The target was a DUF6922 domain-containing protein from the Microgenomates group.

Target sequence: MAKLPSFLKRYFWDVKFSNLDSKKRSTYIIERLLELGNINALHWVFKKYPQTTIKQIICQSPALSKKTANFWSLILDIPKNQIRCLQPDFQKIHKAIWPY

Starting antibody Fv, numbered sequentially along each chain: VH: QVQLQESGPGLVAPSQSLSITCTVSGFSLTLFNINWVRQPPGKGLEWLGMIWSDGRTYYNSALKSRLSISKDNSKSQVFLKMNSLHTDDTARYYCARMLILIIQYWGQGTTVTVSS VL: DIVLTQSPASLSASVGETVTITCRASGNIDDDLAWYQQKQGKSPQLLVYYGGNLADGVPSRFSGSGSGTQYSLKINSLQPDDFGSYYCQHTYSTPYTFGGGTKLEIK

All structures and binding effects were computed, not measured.

Trial 1 introduced VH F32A + I100F into the starting design, the first template. VH Phe32 lay against target Ile75, and VH Ile100 against target His43 and Phe46. The variant was predicted to bind less strongly and was dropped. VH Phe100 additionally reached target Leu42 and Trp72, but VH Ala32 lost Ile75, and VL Asp32 and Tyr50 lost His43. These losses may have outweighed the wider hydrophobic contact.

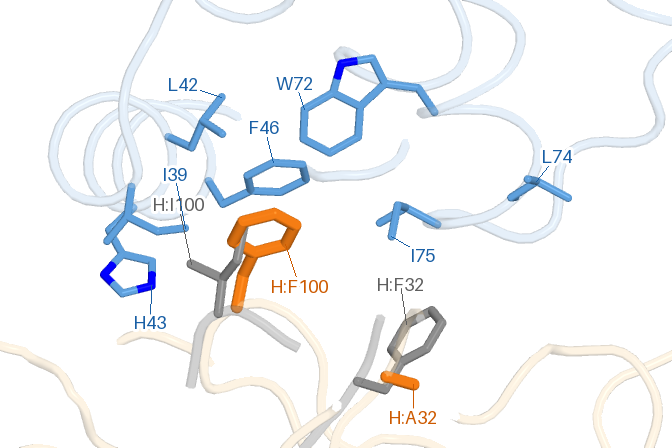
VH F32A + I100F near target His43, Phe46 and Ile75, with old side chains gray, new ones orange and target residues blue. These views use one predicted model apiece and draw its polar contacts as dashes; the text counts only contacts that most of the models share.

Trial 2 combined VH F32L + S53K with VL Y50F + N53H. VH Phe32 touched target Ile75, and VH Ser53 had no stable contact. In CDR-L2, VL Tyr50 rested on target His43, Phe46 and Lys47, while VL Asn53 hydrogen-bonded to the Lys47 backbone. The substitutions boosted predicted affinity, and the variant became the template. These contacts persisted, and VL His53 added packing against target Tyr49 and Pro50, a plausible but unisolated source of the gain.

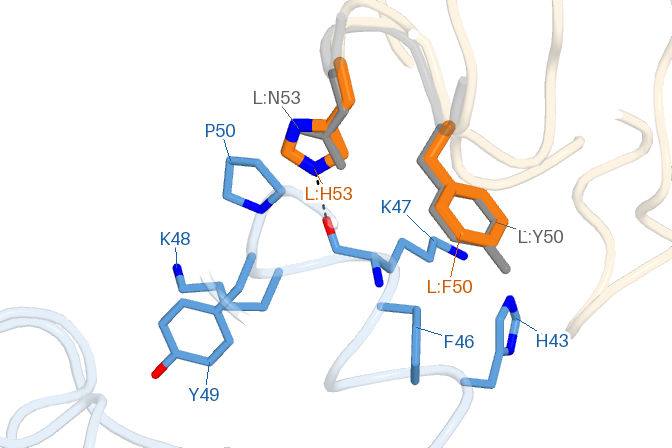
VL Y50F + N53H beside target Phe46, Lys47, Tyr49 and Pro50.

Trial 3 tested VH L99V + L101Y + I102Y with VL D30N. In CDR-H3, VH Leu99 contacted target Ile75 and Leu76, VH Leu101 met His43, and VH Ile102 grazed Gln51. VL Asp30 formed a salt bridge and a backbone hydrogen bond with target Lys47. Predicted affinity fell sharply, and the template was kept. No reliable pose emerged, although neutralizing a partner of Lys47 may have contributed.

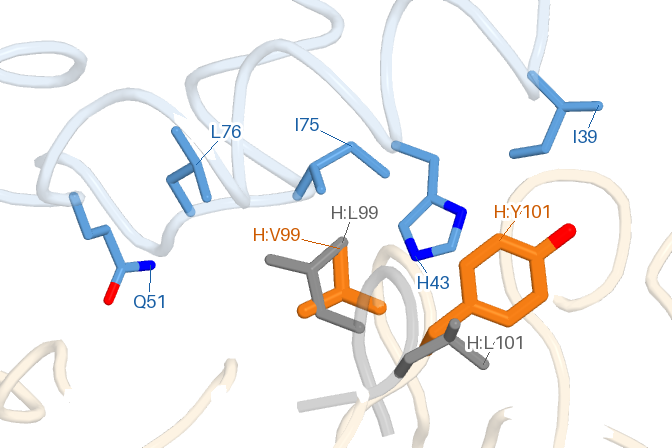
VH L99V + L101Y near target His43, Ile75 and Leu76.

Trial 4 made VH L32M + L101I and VL D31N + D32S. The two VH leucines touched target Ile75 and His43, respectively. VL Asp31 brushed target Lys47, while VL Asp32 formed a salt bridge with it and hydrogen-bonded to His43. Checked in silico, the variant was a major downgrade and was discarded. Its placement was uncertain, but it had less negative charge to offer Lys47, a possible cause.

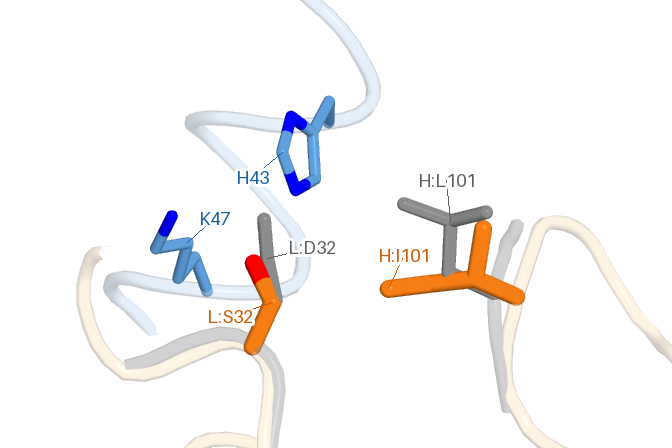
VH L101I and VL D32S, laid onto the template pose, with target His43 and Lys47.

Trial 5 paired VH D54G in CDR-H2 with VL G51A in CDR-L2, where neither original residue steadily touched the target. The modelled complex was about as stable as before, and the template stood. Neither replacement made a contact, consistent with that result.

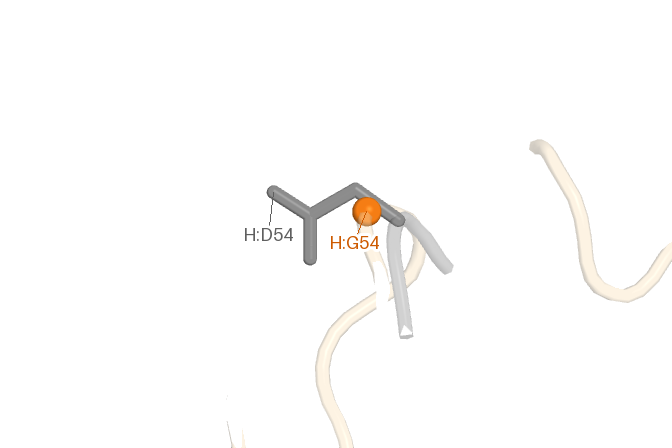
VH D54G, with no target residue close enough to show.

Trial 6 joined VH L32Y + L101N to VL F50Y + H53I. The VH leucines contacted target Ile75 and His43, and VL Phe50 covered target His43, Phe46 and Lys47. VL His53 engaged the target's Lys47 backbone, Tyr49 and Pro50. The variant was predicted to bind far less strongly and was rejected. It could not be placed confidently, but isoleucine cannot form a side-chain hydrogen bond, which may have mattered at VL 53.

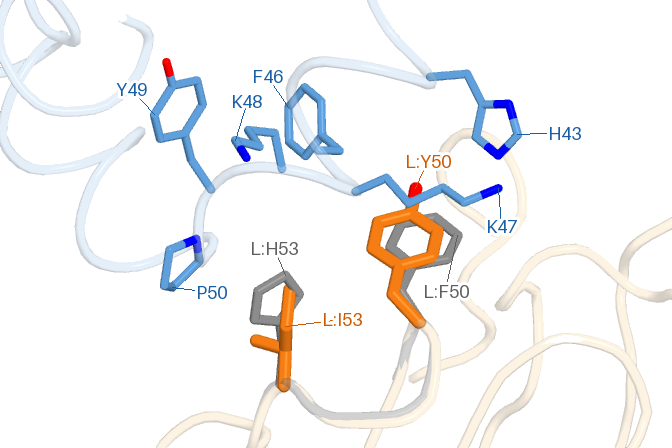
VL F50Y + H53I, laid onto the template pose, with target Phe46, Lys47 and Pro50.

Trial 7 examined VH I100T with VL F50H. In the template, VH Ile100 sat among target Leu42, His43, Phe46 and Trp72, sharing His43 and Phe46 with VL Phe50. The pair severely compromised predicted affinity and was not retained. No dependable pose was obtained. Both replacements were more polar, which probably suited this largely hydrophobic helical surface poorly.

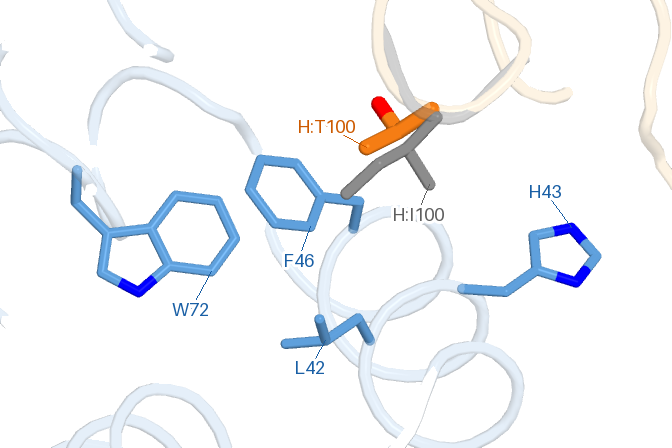
VH I100T, laid onto the template pose, with target Leu42, His43, Phe46 and Trp72.

Trial 8 comprised VH N33D + I100M + L101Y and VL H53Y. VH Asn33 had no stable contact, VH Ile100 occupied the hydrophobic patch, VH Leu101 touched target His43, and VL His53 lay along target Lys47, Tyr49 and Pro50. Predicted affinity went down, so the template remained. VL Tyr53 added a hydrogen bond to the target Lys48 backbone, and VH Met100 reached target Ile39. However, Met100 lost target His43 and Trp72, and VL Phe50 lost His43, suggesting that the new contacts did not replace this packing.

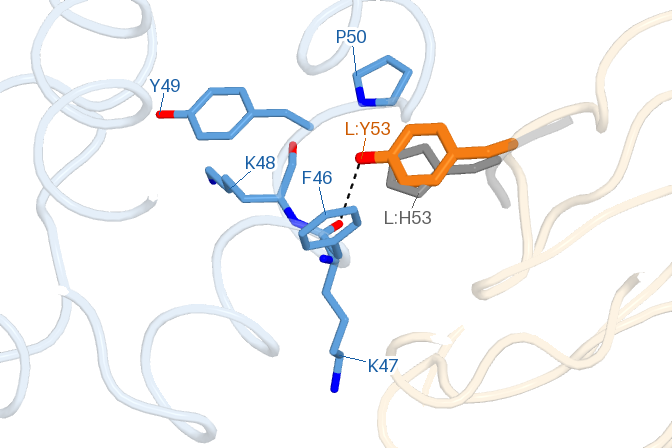
VL H53Y beside target Lys47, Lys48, Tyr49 and Pro50.

Trial 9 coupled VH R97K with VL F50Y. VH Arg97 formed a salt bridge with target Asp77, and VL Phe50 covered target His43, Phe46 and Lys47. The substitutions destabilized the modelled complex and were dropped. VL Tyr50 kept the ring contacts, but VH Lys97 hydrogen-bonded to the target Ile75 backbone instead of pairing with Asp77. VH Leu31 and Leu32 also lost Ile75, which VH Phe27 now touched. The longer reach of arginine may have suited Asp77 better.

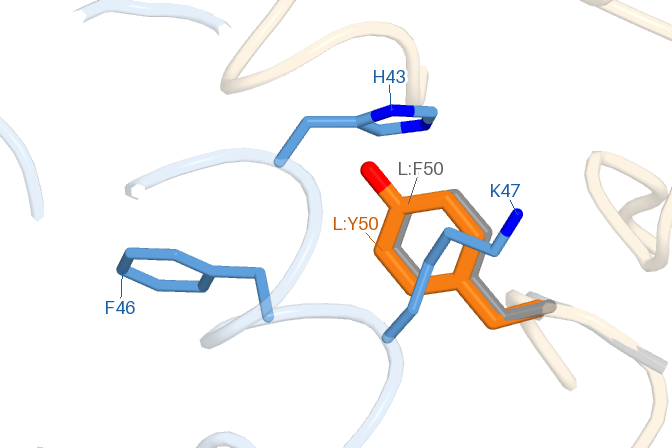
VL F50Y with target His43, Phe46 and Lys47.

Trial 10 applied VH I100M + L101R + Y105N and VL D56H. VH Ile100 and Leu101 packed around target His43, VH Tyr105 grazed target Asp77, and VL Asp56 formed a salt bridge with target Lys55. Computed binding was much weaker, and the variant was set aside. Without a trustworthy pose, loss of the acidic partner for Lys55 could not be separated from the CDR-H3 changes.

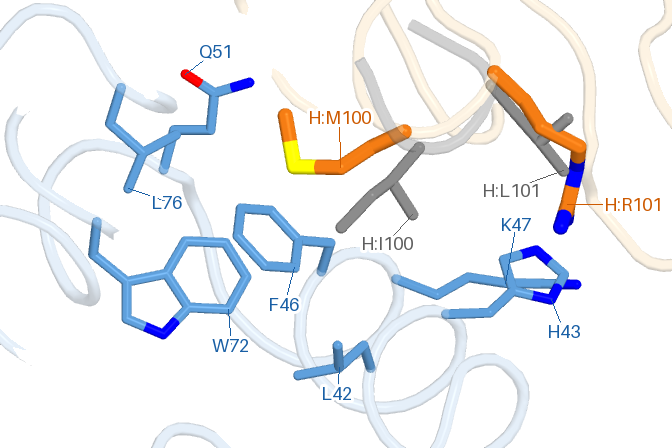
VH I100M + L101R, laid onto the template pose, with target His43, Phe46 and Trp72.

Trial 11 introduced VH L32V + Y105A and VL D30E + F50Q. VH Leu32 touched target Ile75, VH Tyr105 skimmed Asp77, and VL Asp30 and Phe50 both engaged target Lys47, the ring also covering His43 and Phe46. The set greatly reduced predicted affinity and was discarded. The pose was unresolved, although, as in trial 7, a polar residue at VL 50 was one suspect.

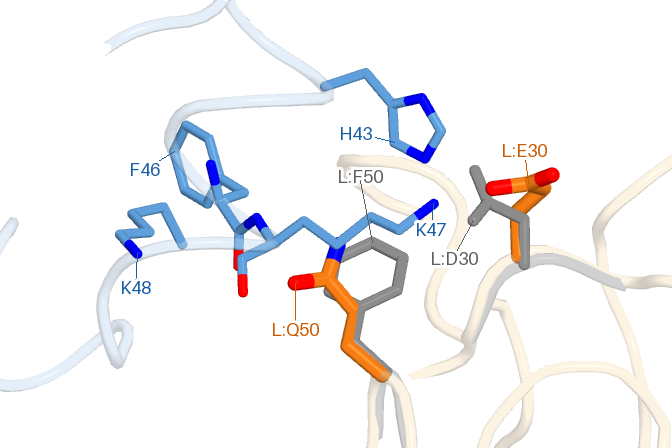
VL D30E + F50Q, laid onto the template pose, with target His43, Phe46 and Lys47.

Trial 12 tested VH L32Y + I102V with VL H53L + D56F. VH Leu32 met target Ile75, VH Ile102 brushed Gln51, VL His53 hydrogen-bonded to the target Lys47 backbone, and VL Asp56 paired with Lys55. Predicted affinity dropped steeply, and the template was kept. No reliable contacts could be assigned, but both VL replacements removed polar groups that had engaged the target, a likely cost.

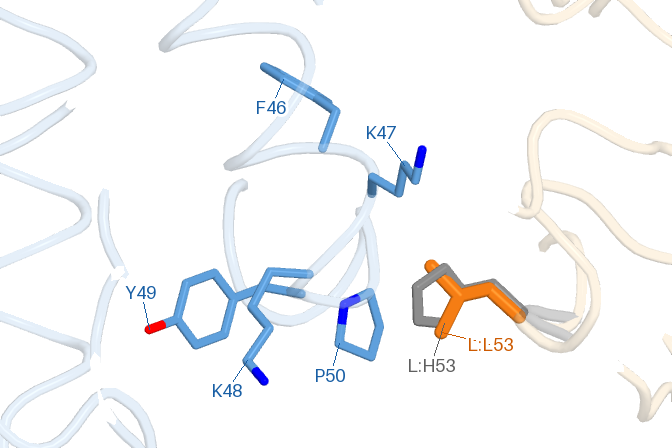
VL H53L near target Lys47, Tyr49 and Pro50.

Trial 13 made VH N33D + W52T + M98E + L101R, spanning all three VH CDRs. Of the original residues, only VH Leu101 had a steady contact, with target His43. In silico, the variant was an upgrade, and it became the template. VH Arg101 still lay against His43, presumably through its aliphatic stem, and the others made no stable contact, leaving the gain unexplained. VH N33D and L101R had each appeared in a poorer variant, showing that a combination's result need not apply to its members.

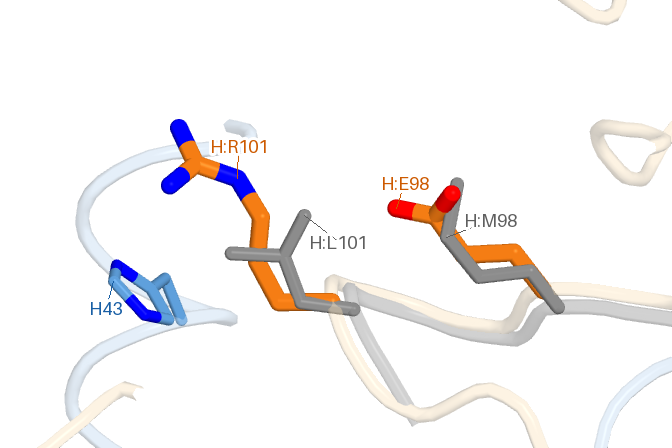
VH M98E + L101R with target His43.

Trial 14 combined VH Y105F with VL D30L + D31S + Y49H. VH Tyr105 grazed target Asp77, while VL Asp30 paired with target Lys47 and VL Asp31 brushed it. Framework residue VL Tyr49 lay against target Gln51 and hydrogen-bonded to its backbone. The modelled complex was strongly destabilized, and the variant was rejected. The pose shifted, and although VH Phe105 packed against Asp77, VL Leu30 kept only the backbone hydrogen bond, VL Ser31 lost contact, and VL His49 scarcely reached Gln51. The lost polar interactions probably contributed.

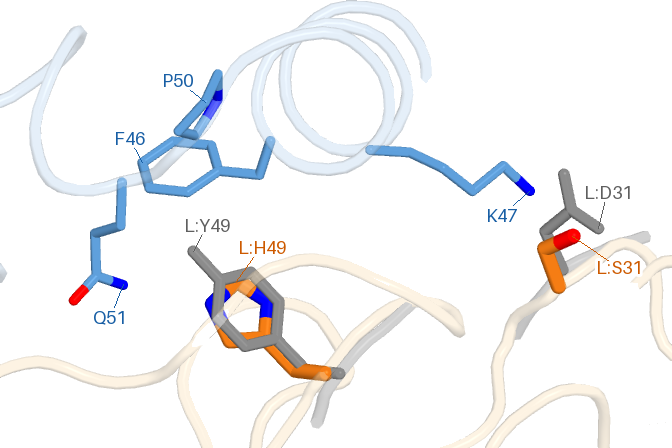
VL D31S + Y49H near target Lys47, Pro50 and Gln51.

Trial 15 paired VH L99V with VL G51A. VH Leu99 rested on target Ile75, and VL Gly51 had no stable contact. The variant was predicted to bind more strongly and became the template. VH Val99 only skimmed target Ile75 and Leu76, VL Ala51 made no contact, and VH Ile100 regained a contact with target Trp72 that the preceding template lacked. The smaller valine may have let its neighbor settle, but it was never tested alone.

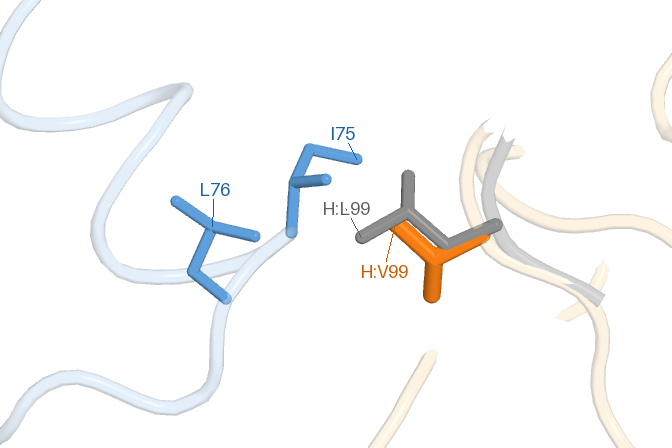
VH L99V beside target Ile75 and Leu76.

Trial 16 introduced VL I29V + G52K, at CDR-L1 and CDR-L2 positions without steady target contacts. The substitutions left predicted affinity essentially unchanged and were not adopted. Neither new side chain engaged the target, which probably explained the tolerance.

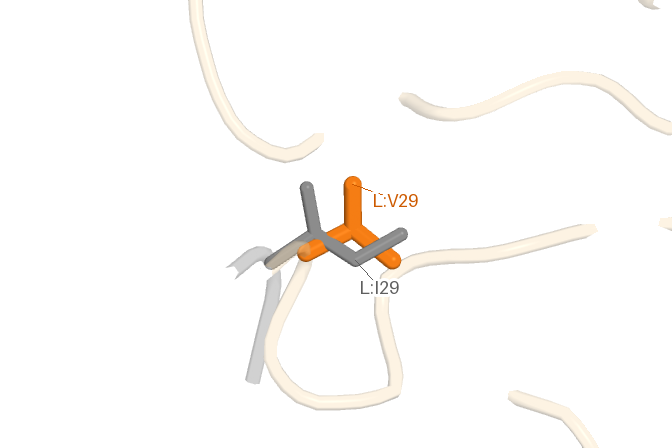
VL I29V, with no target residue close enough to show.

The best design came from trial 15 and was predicted to be far better than the start, with a confidently modelled interface. It carried VH F32L + N33D + W52T + S53K + M98E + L99V + L101R and VL Y50F + G51A + N53H.

Final sequence: VH: QVQLQESGPGLVAPSQSLSITCTVSGFSLTLLDINWVRQPPGKGLEWLGMITKDGRTYYNSALKSRLSISKDNSKSQVFLKMNSLHTDDTARYYCAREVIRIIQYWGQGTTVTVSS VL: DIVLTQSPASLSASVGETVTITCRASGNIDDDLAWYQQKQGKSPQLLVYFAGHLADGVPSRFSGSGSGTQYSLKINSLQPDDFGSYYCQHTYSTPYTFGGGTKLEIK

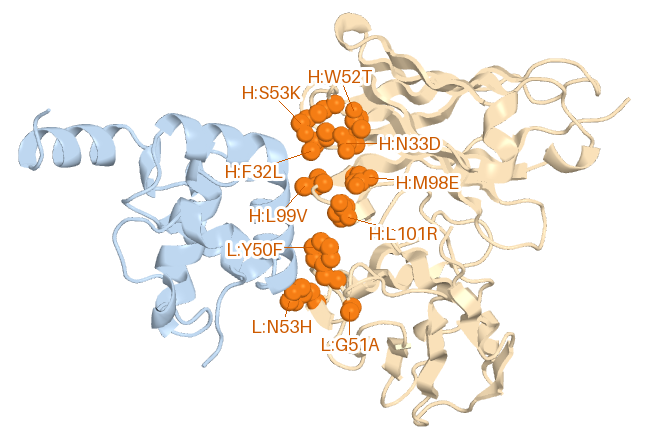
The final complex, with the target pale blue, the binder pale orange and side chains differing from the start as orange spheres.

Overall, the predictions favored hydrophobic packing flanked by charge pairs. VH Ile100 and VL Phe50 covered the target surface around His43 and Phe46, VH Arg101 lay against His43, and VH Leu31 and Leu32 covered target Ile75. Acidic residues at VL 30 and 32 paired with target Lys47, VL Asp56 with target Lys55, and VH Arg97 with target Asp77. Rings able to hydrogen-bond, VL Tyr49 and His53, suited the target backbone at Gln51 and Lys47, and a compact valine was accommodated at VH 99. The predictions disfavored combinations that removed these charge pairs or hydrogen bonds, replaced VH Ile100, or put a more polar residue at VL 50. Because every trial changed at least two residues, these position-by-position preferences remained inferences.